# Designing a nanobody against a Nocardioides DUF3263 protein

The target is a DUF3263 domain-containing protein from unclassified Nocardioides.

Target sequence: MDTQLAPGISDEQRAMLELEGTRFKFAGRKDTVIREMFGLSPAQFAQKINWLLDQPDALRWDPVLVNRLRRLRDARAAGRRGSTWPGRR

Starting nanobody, numbered sequentially along the chain: QVQLQESGGGLVQAGGSLRLSCAASGYTESFDFAGWYRQAPGKEREFVAAIMKSGIRFYADSVKGRFTISRDNAKNTVYLQMNSLKPEDTAVYYCAAFHEDDEAEFYWGQGTQVTVSS

Predicted structure:
Amino acid sequence: MDTQLAPGISDEQRAMLELEGTRFKFAGRKDTVIREMFGLSPAQFAQKINWLLDQPDALRWDPVLVNRLRRLRDARAAGRRGSTWPGRR
Amino acid sequence: QVQLQESGGGLVQAGGSLRLSCAASGYTESFDFAGWYRQAPGKEREFVAAIMKSGIRFYADSVKGRFTISRDNAKNTVYLQMNSLKPEDTAVYYCAAFHEDDEAEFYWGQGTQVTVSS
């Protein structure tokens, strides 16, 4: 049994992180996918992602993805004073 | 154009099993996200199961442990294995898929009826 290699975040939470790391040409399309797959508003999804990115178990599960998403979050926070969102829109 | 066609539905007694298939035509790329949804008469469509590009699978609580989603990228086909069926699983089952650069929201199949008799 290999449960010790699985992080403490659920498959649904892992799917949320994967979706956040997926590039969408149009933000409205992402919002639609979020609603259909998770039943969440964009704001609810963003709250869950923000919490997930701070979880050690998420970092353990996929450090490349989580570190990239943390950098994007940090860049957005630093750039709130005049920068645009750095992700694809 | 892209069309999703479900198959495998039918009438089954409670406790039985069915396997649904969803074949894509007119579209040869693997979908980034694929899933199954269902709608009973007079109810809103509800999520059943999804499989991600990475292979991650997740399920609605009502079907966990009974249903298994899978995909065959070479055949561009998504499957739903439904075991231990209950009358409350009775619904039209729809396949849905999404490709990240697609201009459409989701591609939806026409649905296949699943009826579970008690």
């Amino acid at each position: 049994m290999d449960t010790q290699l699985a992080p403490g975040i659920s498959d649904e939470q892992r799917a949320m992180l994967e979706l956040e790391g997926t590039r969408f040409k149009f933000a409205g399309r992402k919002d639609t996918v979020i609603r259909e797959m998770f039943g969440l508003s964009p704001a609810q999804f963003a709250q869950k992602i923000n919490w997930l990115l701070d979880q050690p178990d998420a970092l353990r599960w996929d450090p490349v993805l989580v570190n990239r998403l943390r950098r994007l979050r940090d860049a957005r926070a630093a750039g709130r004073r005049g920068s645009t969102w750095p992700g694809r829109r | 154009q892209v069309q999703l066609q479900e198959s495998g539905g039918g009438l089954v007694q409670a406790g039985g099993s069915l396997r649904l298939s969803c074949a894509a035509s007119g579209y040869t790329e693997s979908f980034d996200f694929a899933g199954w949804y269902r709608q009973a008469p007079g109810k809103e469509r509800e999520f059943v199961a999804a499989i991600m590009k990475s292979g991650i699978r997740f399920y609605a609580d009502s079907v966990k442990g009974r249903f298994t989603i899978s995909r065959d990228n070479a055949k561009n086909t998504v499957y739903l294995q439904m075991n231990s069926l209950k009358p409350e699983d009775t619904a039209v089952y729809y396949c849905a898929a999404f490709h990240e650069d697609d201009e459409a929201e989701f591609y939806w199949g026409q649905g296949t009826q699943v009826t579970v008799s008690s």

All structures and binding outcomes here are computed predictions, not measurements.

## The CDR2 side of the interface

The first mutant combines M52->R in CDR2 with E100->T in CDR3. M52 rests against target A15, E18 and M37, while E100 only grazes target T22, R23 and K25. The pair is predicted to make the binder far inferior to the starting design. No reliable binding position emerges. Arginine may be too long and polar for the methionine's site, though the two mutations cannot be separated.

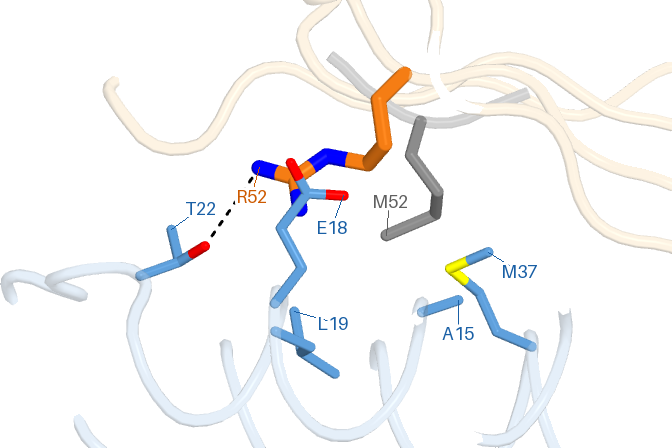
M52->R, with the old side chain gray, the new one orange, and target A15, E18, L19, T22 and M37 blue. Here and below, any dashes link polar atoms that lie close in one sampled model; a bond that most other predictions lack is treated as absent in the text.

Next come I56->Y and F58->K. I56 touches target D11, R14 and W61, and F58 covers target D11, E12, A15, M37 and F38. Compared with the starting design, this mutant's predicted binding is worse. Y56 takes over the phenylalanine's patch, K58 reaches only target M37, and binder Y37 loses its hydrogen bond to the target's E36 backbone. The binder seems to shift to keep a ring on that patch.

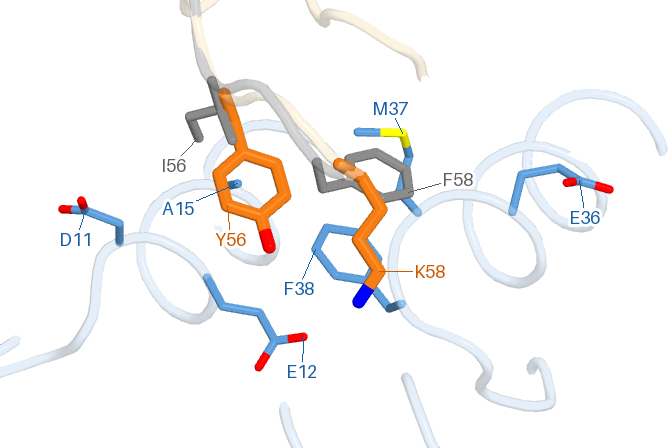
I56->Y and F58->K near target D11, E12, A15, M37 and F38, with the old binder laid onto the new pose.

F58->K alone removes the same ring from around target A15, M37 and F38, leaving I56 in place. The computed verdict is that binding worsens greatly. The binder finds no dependable pose, which suggests that Y56 partly compensates for the missing ring in the double mutant.

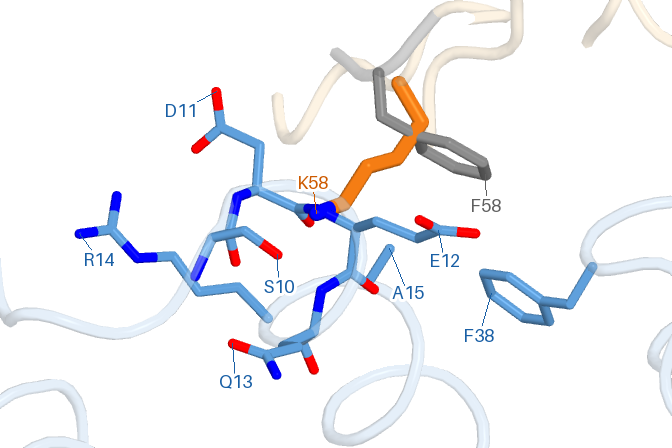
F58->K laid onto the earlier pose, near target D11, E12, A15 and F38.

M52->A shortens the side chain lying against target A15, E18 and M37. The expected effect is much weaker binding. The complex can no longer be modelled with confidence, probably because a methyl group cannot fill the space that methionine occupies.

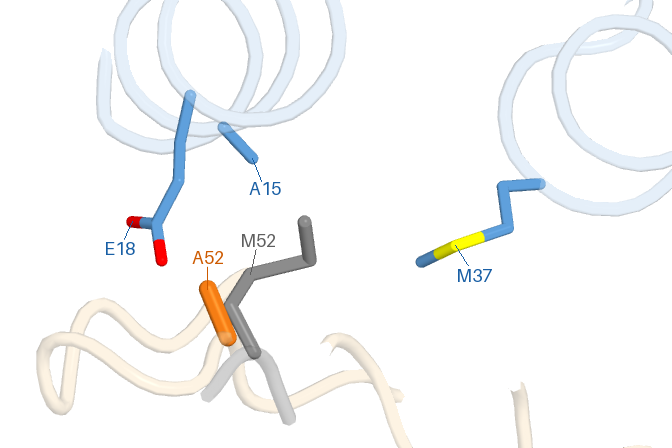
M52->A beside target A15, E18 and M37.

Consider S54->D, at a serine that hydrogen bonds to target E18 through both backbone and side chain. Predicted affinity falls far below that of the starting design. No convincing pose remains. Aspartate likely fails by replacing a hydrogen bond donor with a negative charge next to the glutamate.

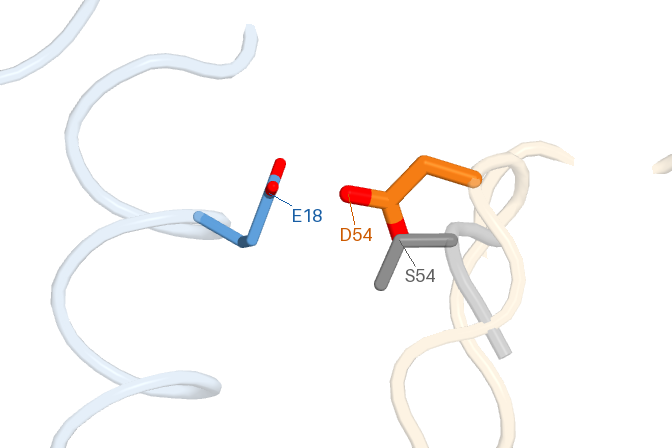
S54->D beside target E18.

## CDR3 and the other binding loops

Another mutant pairs E29->S in CDR1 with F98->R in CDR3. Binder E29 has no lasting target contact, while F98 leans on target F24 and V33. Together they are predicted to make the binder superior to the start, and both carry forward. R98 still touches target F24 and adds a hydrogen bond to the target's R23 backbone, while S29 stays unengaged. That bond is a plausible cause, but neither mutation is tested alone.

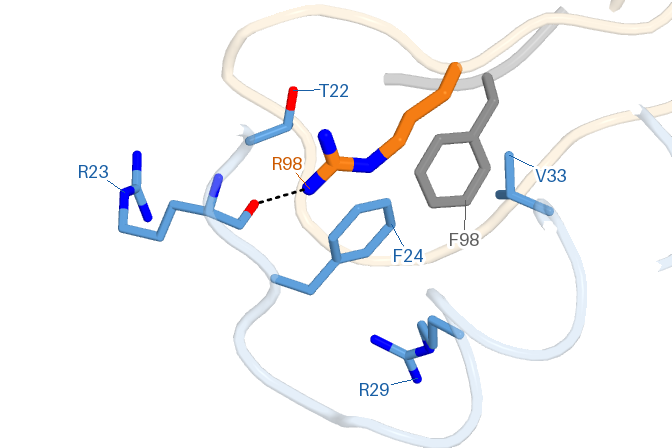
F98->R among target T22, R23, F24, R29 and V33.

E105->G removes a side chain that lies against target R29. Against the best design so far, modelled binding is judged better, so the mutation stays. G105 only brushes that arginine, and the contacts do not explain the gain. Glycine may let CDR3 adopt a more comfortable backbone shape.

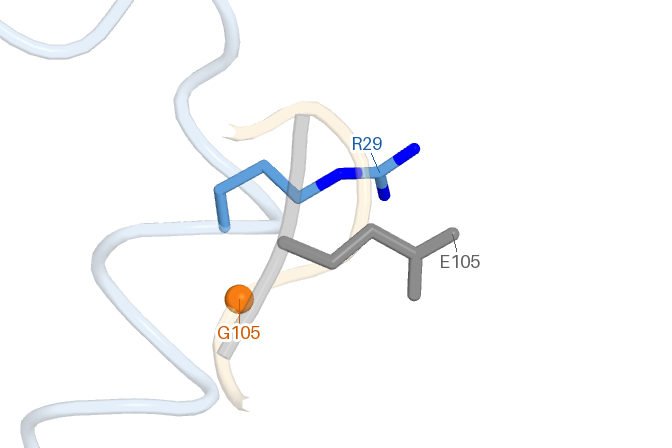
E105->G beside target R29.

F106->V replaces a ring that sits against target V33, E36 and M37. The predicted verdict is worsened binding. V106 hardly reaches target V33, and although binder A104 gains a backbone hydrogen bond to target R29, binder F33 loses target T22. Valine is probably too small to cover this stretch of helix.

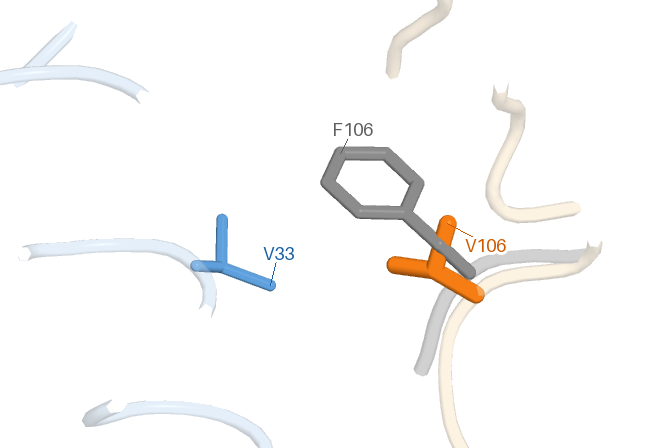
F106->V near target V33, with the old binder laid onto the new pose.

F106->E puts a charge in place of that same ring on target V33, E36 and M37. Binding is expected to get much weaker. E106 forms a salt bridge with target R29 instead, binder M52 loses target M37, and binder Y37 moves its hydrogen bond from the backbone of target E36 to the side chain. The salt bridge apparently cannot repay the lost nonpolar contact.

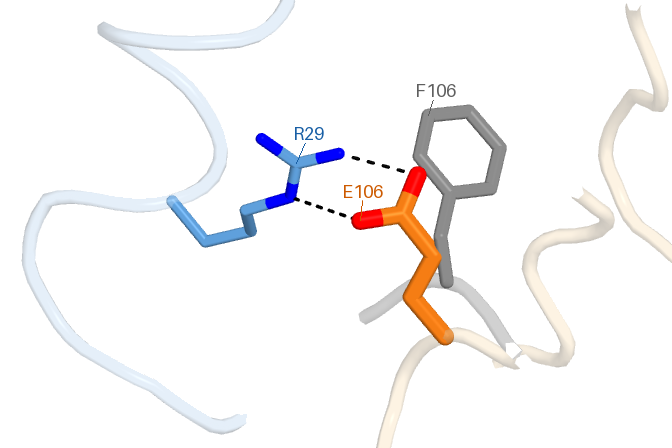
F106->E near target R29, with the old binder laid onto the new pose.

Now take F58->A in CDR2, at the ring covering target D11, E12, A15, M37 and F38. Relative to the best design so far, computed affinity is sharply lowered. As with lysine alone, the binder has no well-defined placement, suggesting that losing the ring is damaging even without an added charge.

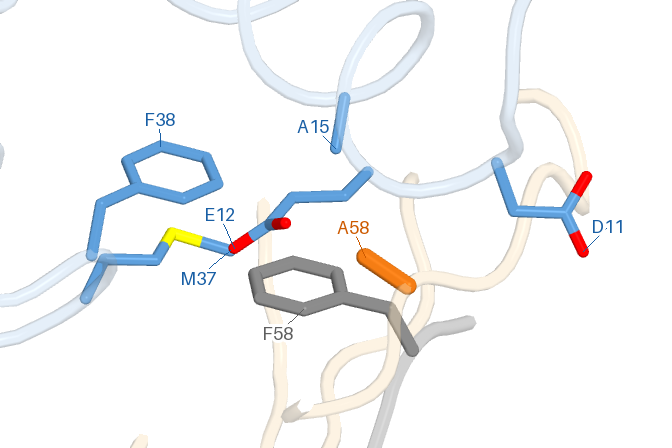
F58->A facing target D11, E12, A15, M37 and F38.

E103->Y changes a CDR3 residue that makes a salt bridge with target K25 and, through its own backbone, a hydrogen bond to target R29. The prediction puts this mutant about on par with the best design so far, and it is not kept. Y103 lies along target R23, F24 and K25, bonding backbone to backbone with the lysine. One set of contacts seems to substitute for the other.

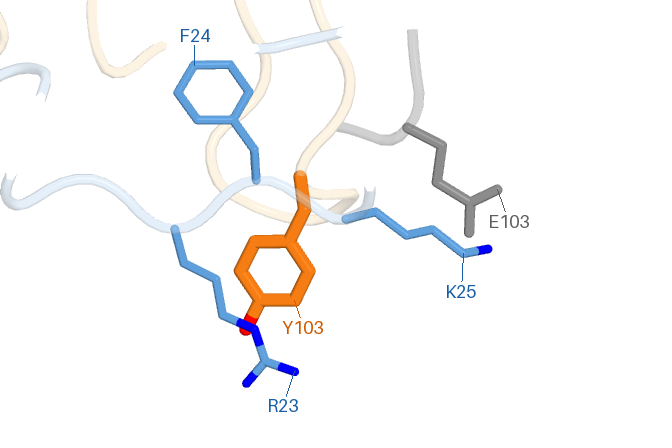
E103->Y near target R23, F24 and K25, with the old binder laid onto the new pose.

A104->D alters a residue that only skims target R29. Compared with the best design so far, its predicted binding is better, and it carries forward. D104 nestles against target K25 and F26 and hydrogen bonds to their backbone, while its own backbone bonds to target R29. Binder E103 switches its salt bridge from target K25 to R23, and binder F33 replaces R98 against target F24. A short carboxylate likely suits the backbone NH groups of this positively charged loop.

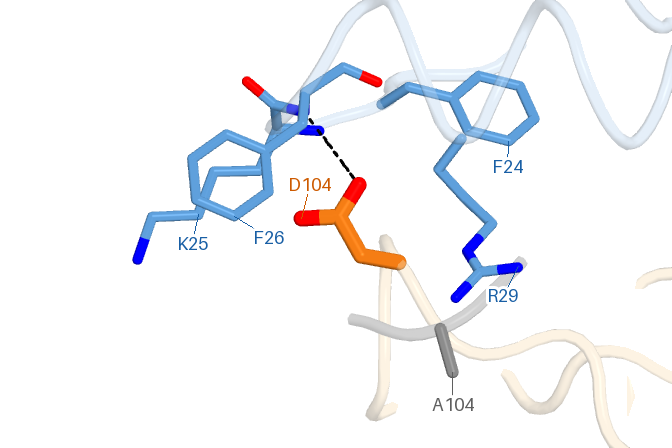
A104->D near target F24, K25, F26 and R29, with the old binder laid onto the new pose.

## Across the target's helices and loop

F58->L and E103->P come together. F58 spans target D11, E12, A15, M37 and F38, and E103 now pairs with target R23. The modelled verdict is greatly worsened binding. L58 keeps target A15, M37 and F38 but misses D11 and E12, while P103 touches the arginine without a salt bridge. Reduced coverage, the lost charge or proline's rigidity could each contribute.

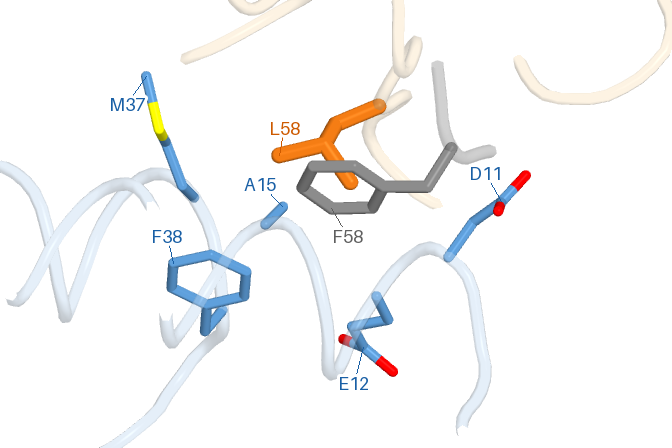
F58->L facing target D11, E12, A15, M37 and F38.

R98->D reverses the charge of the residue bonded to the target's R23 backbone. The predicted effect is far weaker binding. No trustworthy pose results. Aspartate cannot donate a hydrogen bond as arginine does, or offer phenylalanine's broad surface, which may be why it fails even near a positive loop.

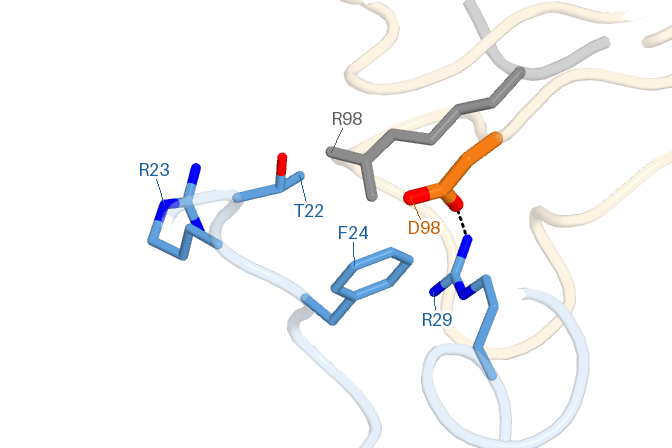
R98->D among target T22, R23, F24 and R29.

Consider M52->F, again at the contact with target A15, E18 and M37. Predicted affinity is lower than for the best design so far. F52 touches the same residues, but binder K53 and S54 lose their backbone hydrogen bonds to target E18, and binder Y37 loses its bond to the target's E36 backbone. The rigid ring probably nudges these groups out of alignment.

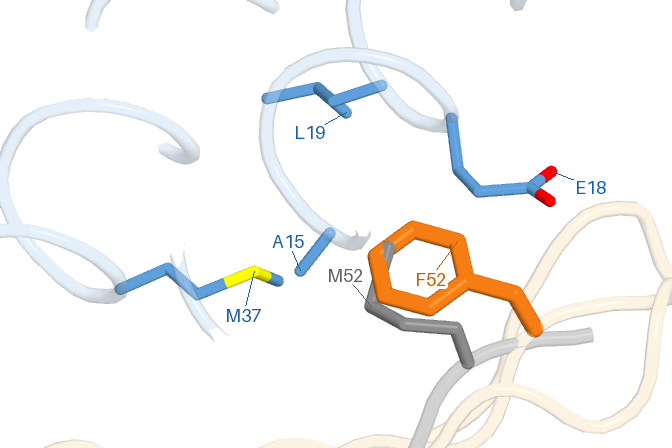
M52->F beside target A15, E18, L19 and M37.

F58->A returns, now with D104 present, again removing the ring from target D11, E12, A15, M37 and F38. It is predicted to leave the binder far inferior to the best design so far. A58 makes no persistent contact, and binder D104 and Y37 lose their hydrogen bonds to the target backbone. The ring thus appears to help position the whole binder.

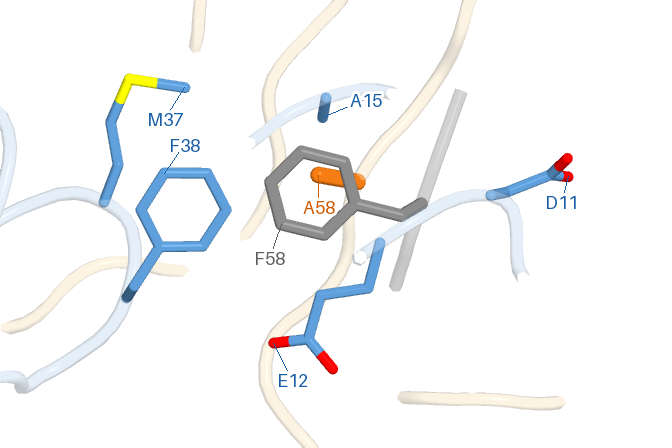
F58->A near target D11, E12, A15, M37 and F38.

F33->L in CDR1 is paired with K53->S in CDR2. Binder F33 contacts target L19, F24, V33 and M37, and the backbone of K53 bonds to target E18. Against the best design so far, computed binding is judged far worse. L33 only grazes target L19 and V33, and S53 loses the hydrogen bond. Since serine has the same backbone, a shift caused by the missing ring is plausible, but neither mutation is isolated.

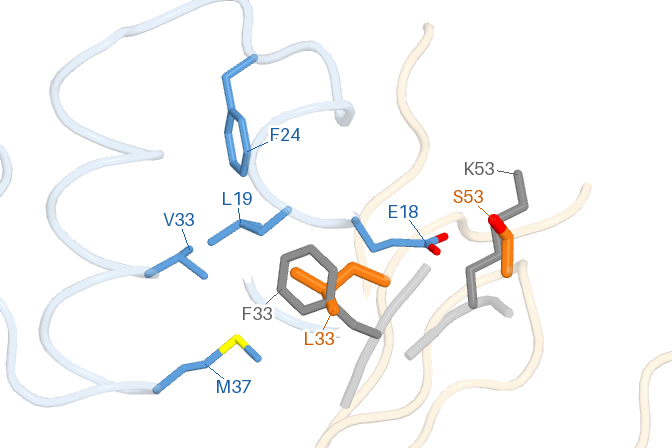
F33->L and K53->S near target E18, L19, F24, V33 and M37.

## The whole interface

The best design overall carries E29->S, F98->R, A104->D and E105->G. It is predicted to bind far better than the start, with a confidently modelled interface.

Final sequence: QVQLQESGGGLVQAGGSLRLSCAASGYTSSFDFAGWYRQAPGKEREFVAAIMKSGIRFYADSVKGRFTISRDNAKNTVYLQMNSLKPEDTAVYYCAARHEDDEDGFYWGQGTQVTVSS

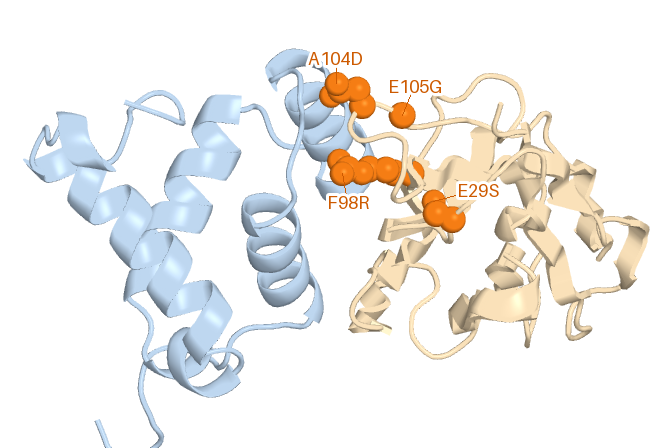
The final complex, with the target pale blue, the binder pale orange and the side chains that differ from the start as orange spheres.

Against the target's helices, the predictions favor phenylalanine at binder positions 58 and 106, probably also at 33, and flexible methionine at 52. Binder S54 supplies a small hydrogen bond donor for target E18. Framework residues Y37 and R45 hold target E36, though neither is varied here.

Along the target's R23 to F26 loop, the predictions favor side chains that hydrogen bond to its backbone: aspartate at binder position 104 and probably arginine at 98. Glycine is preferred to glutamate at 105, and position 103 accepts glutamate or tyrosine, at least before D104 is added.

The changes to avoid are shrinking or charging the aromatic anchors, making position 52 much smaller or bulkier, and placing aspartate at 54 or 98.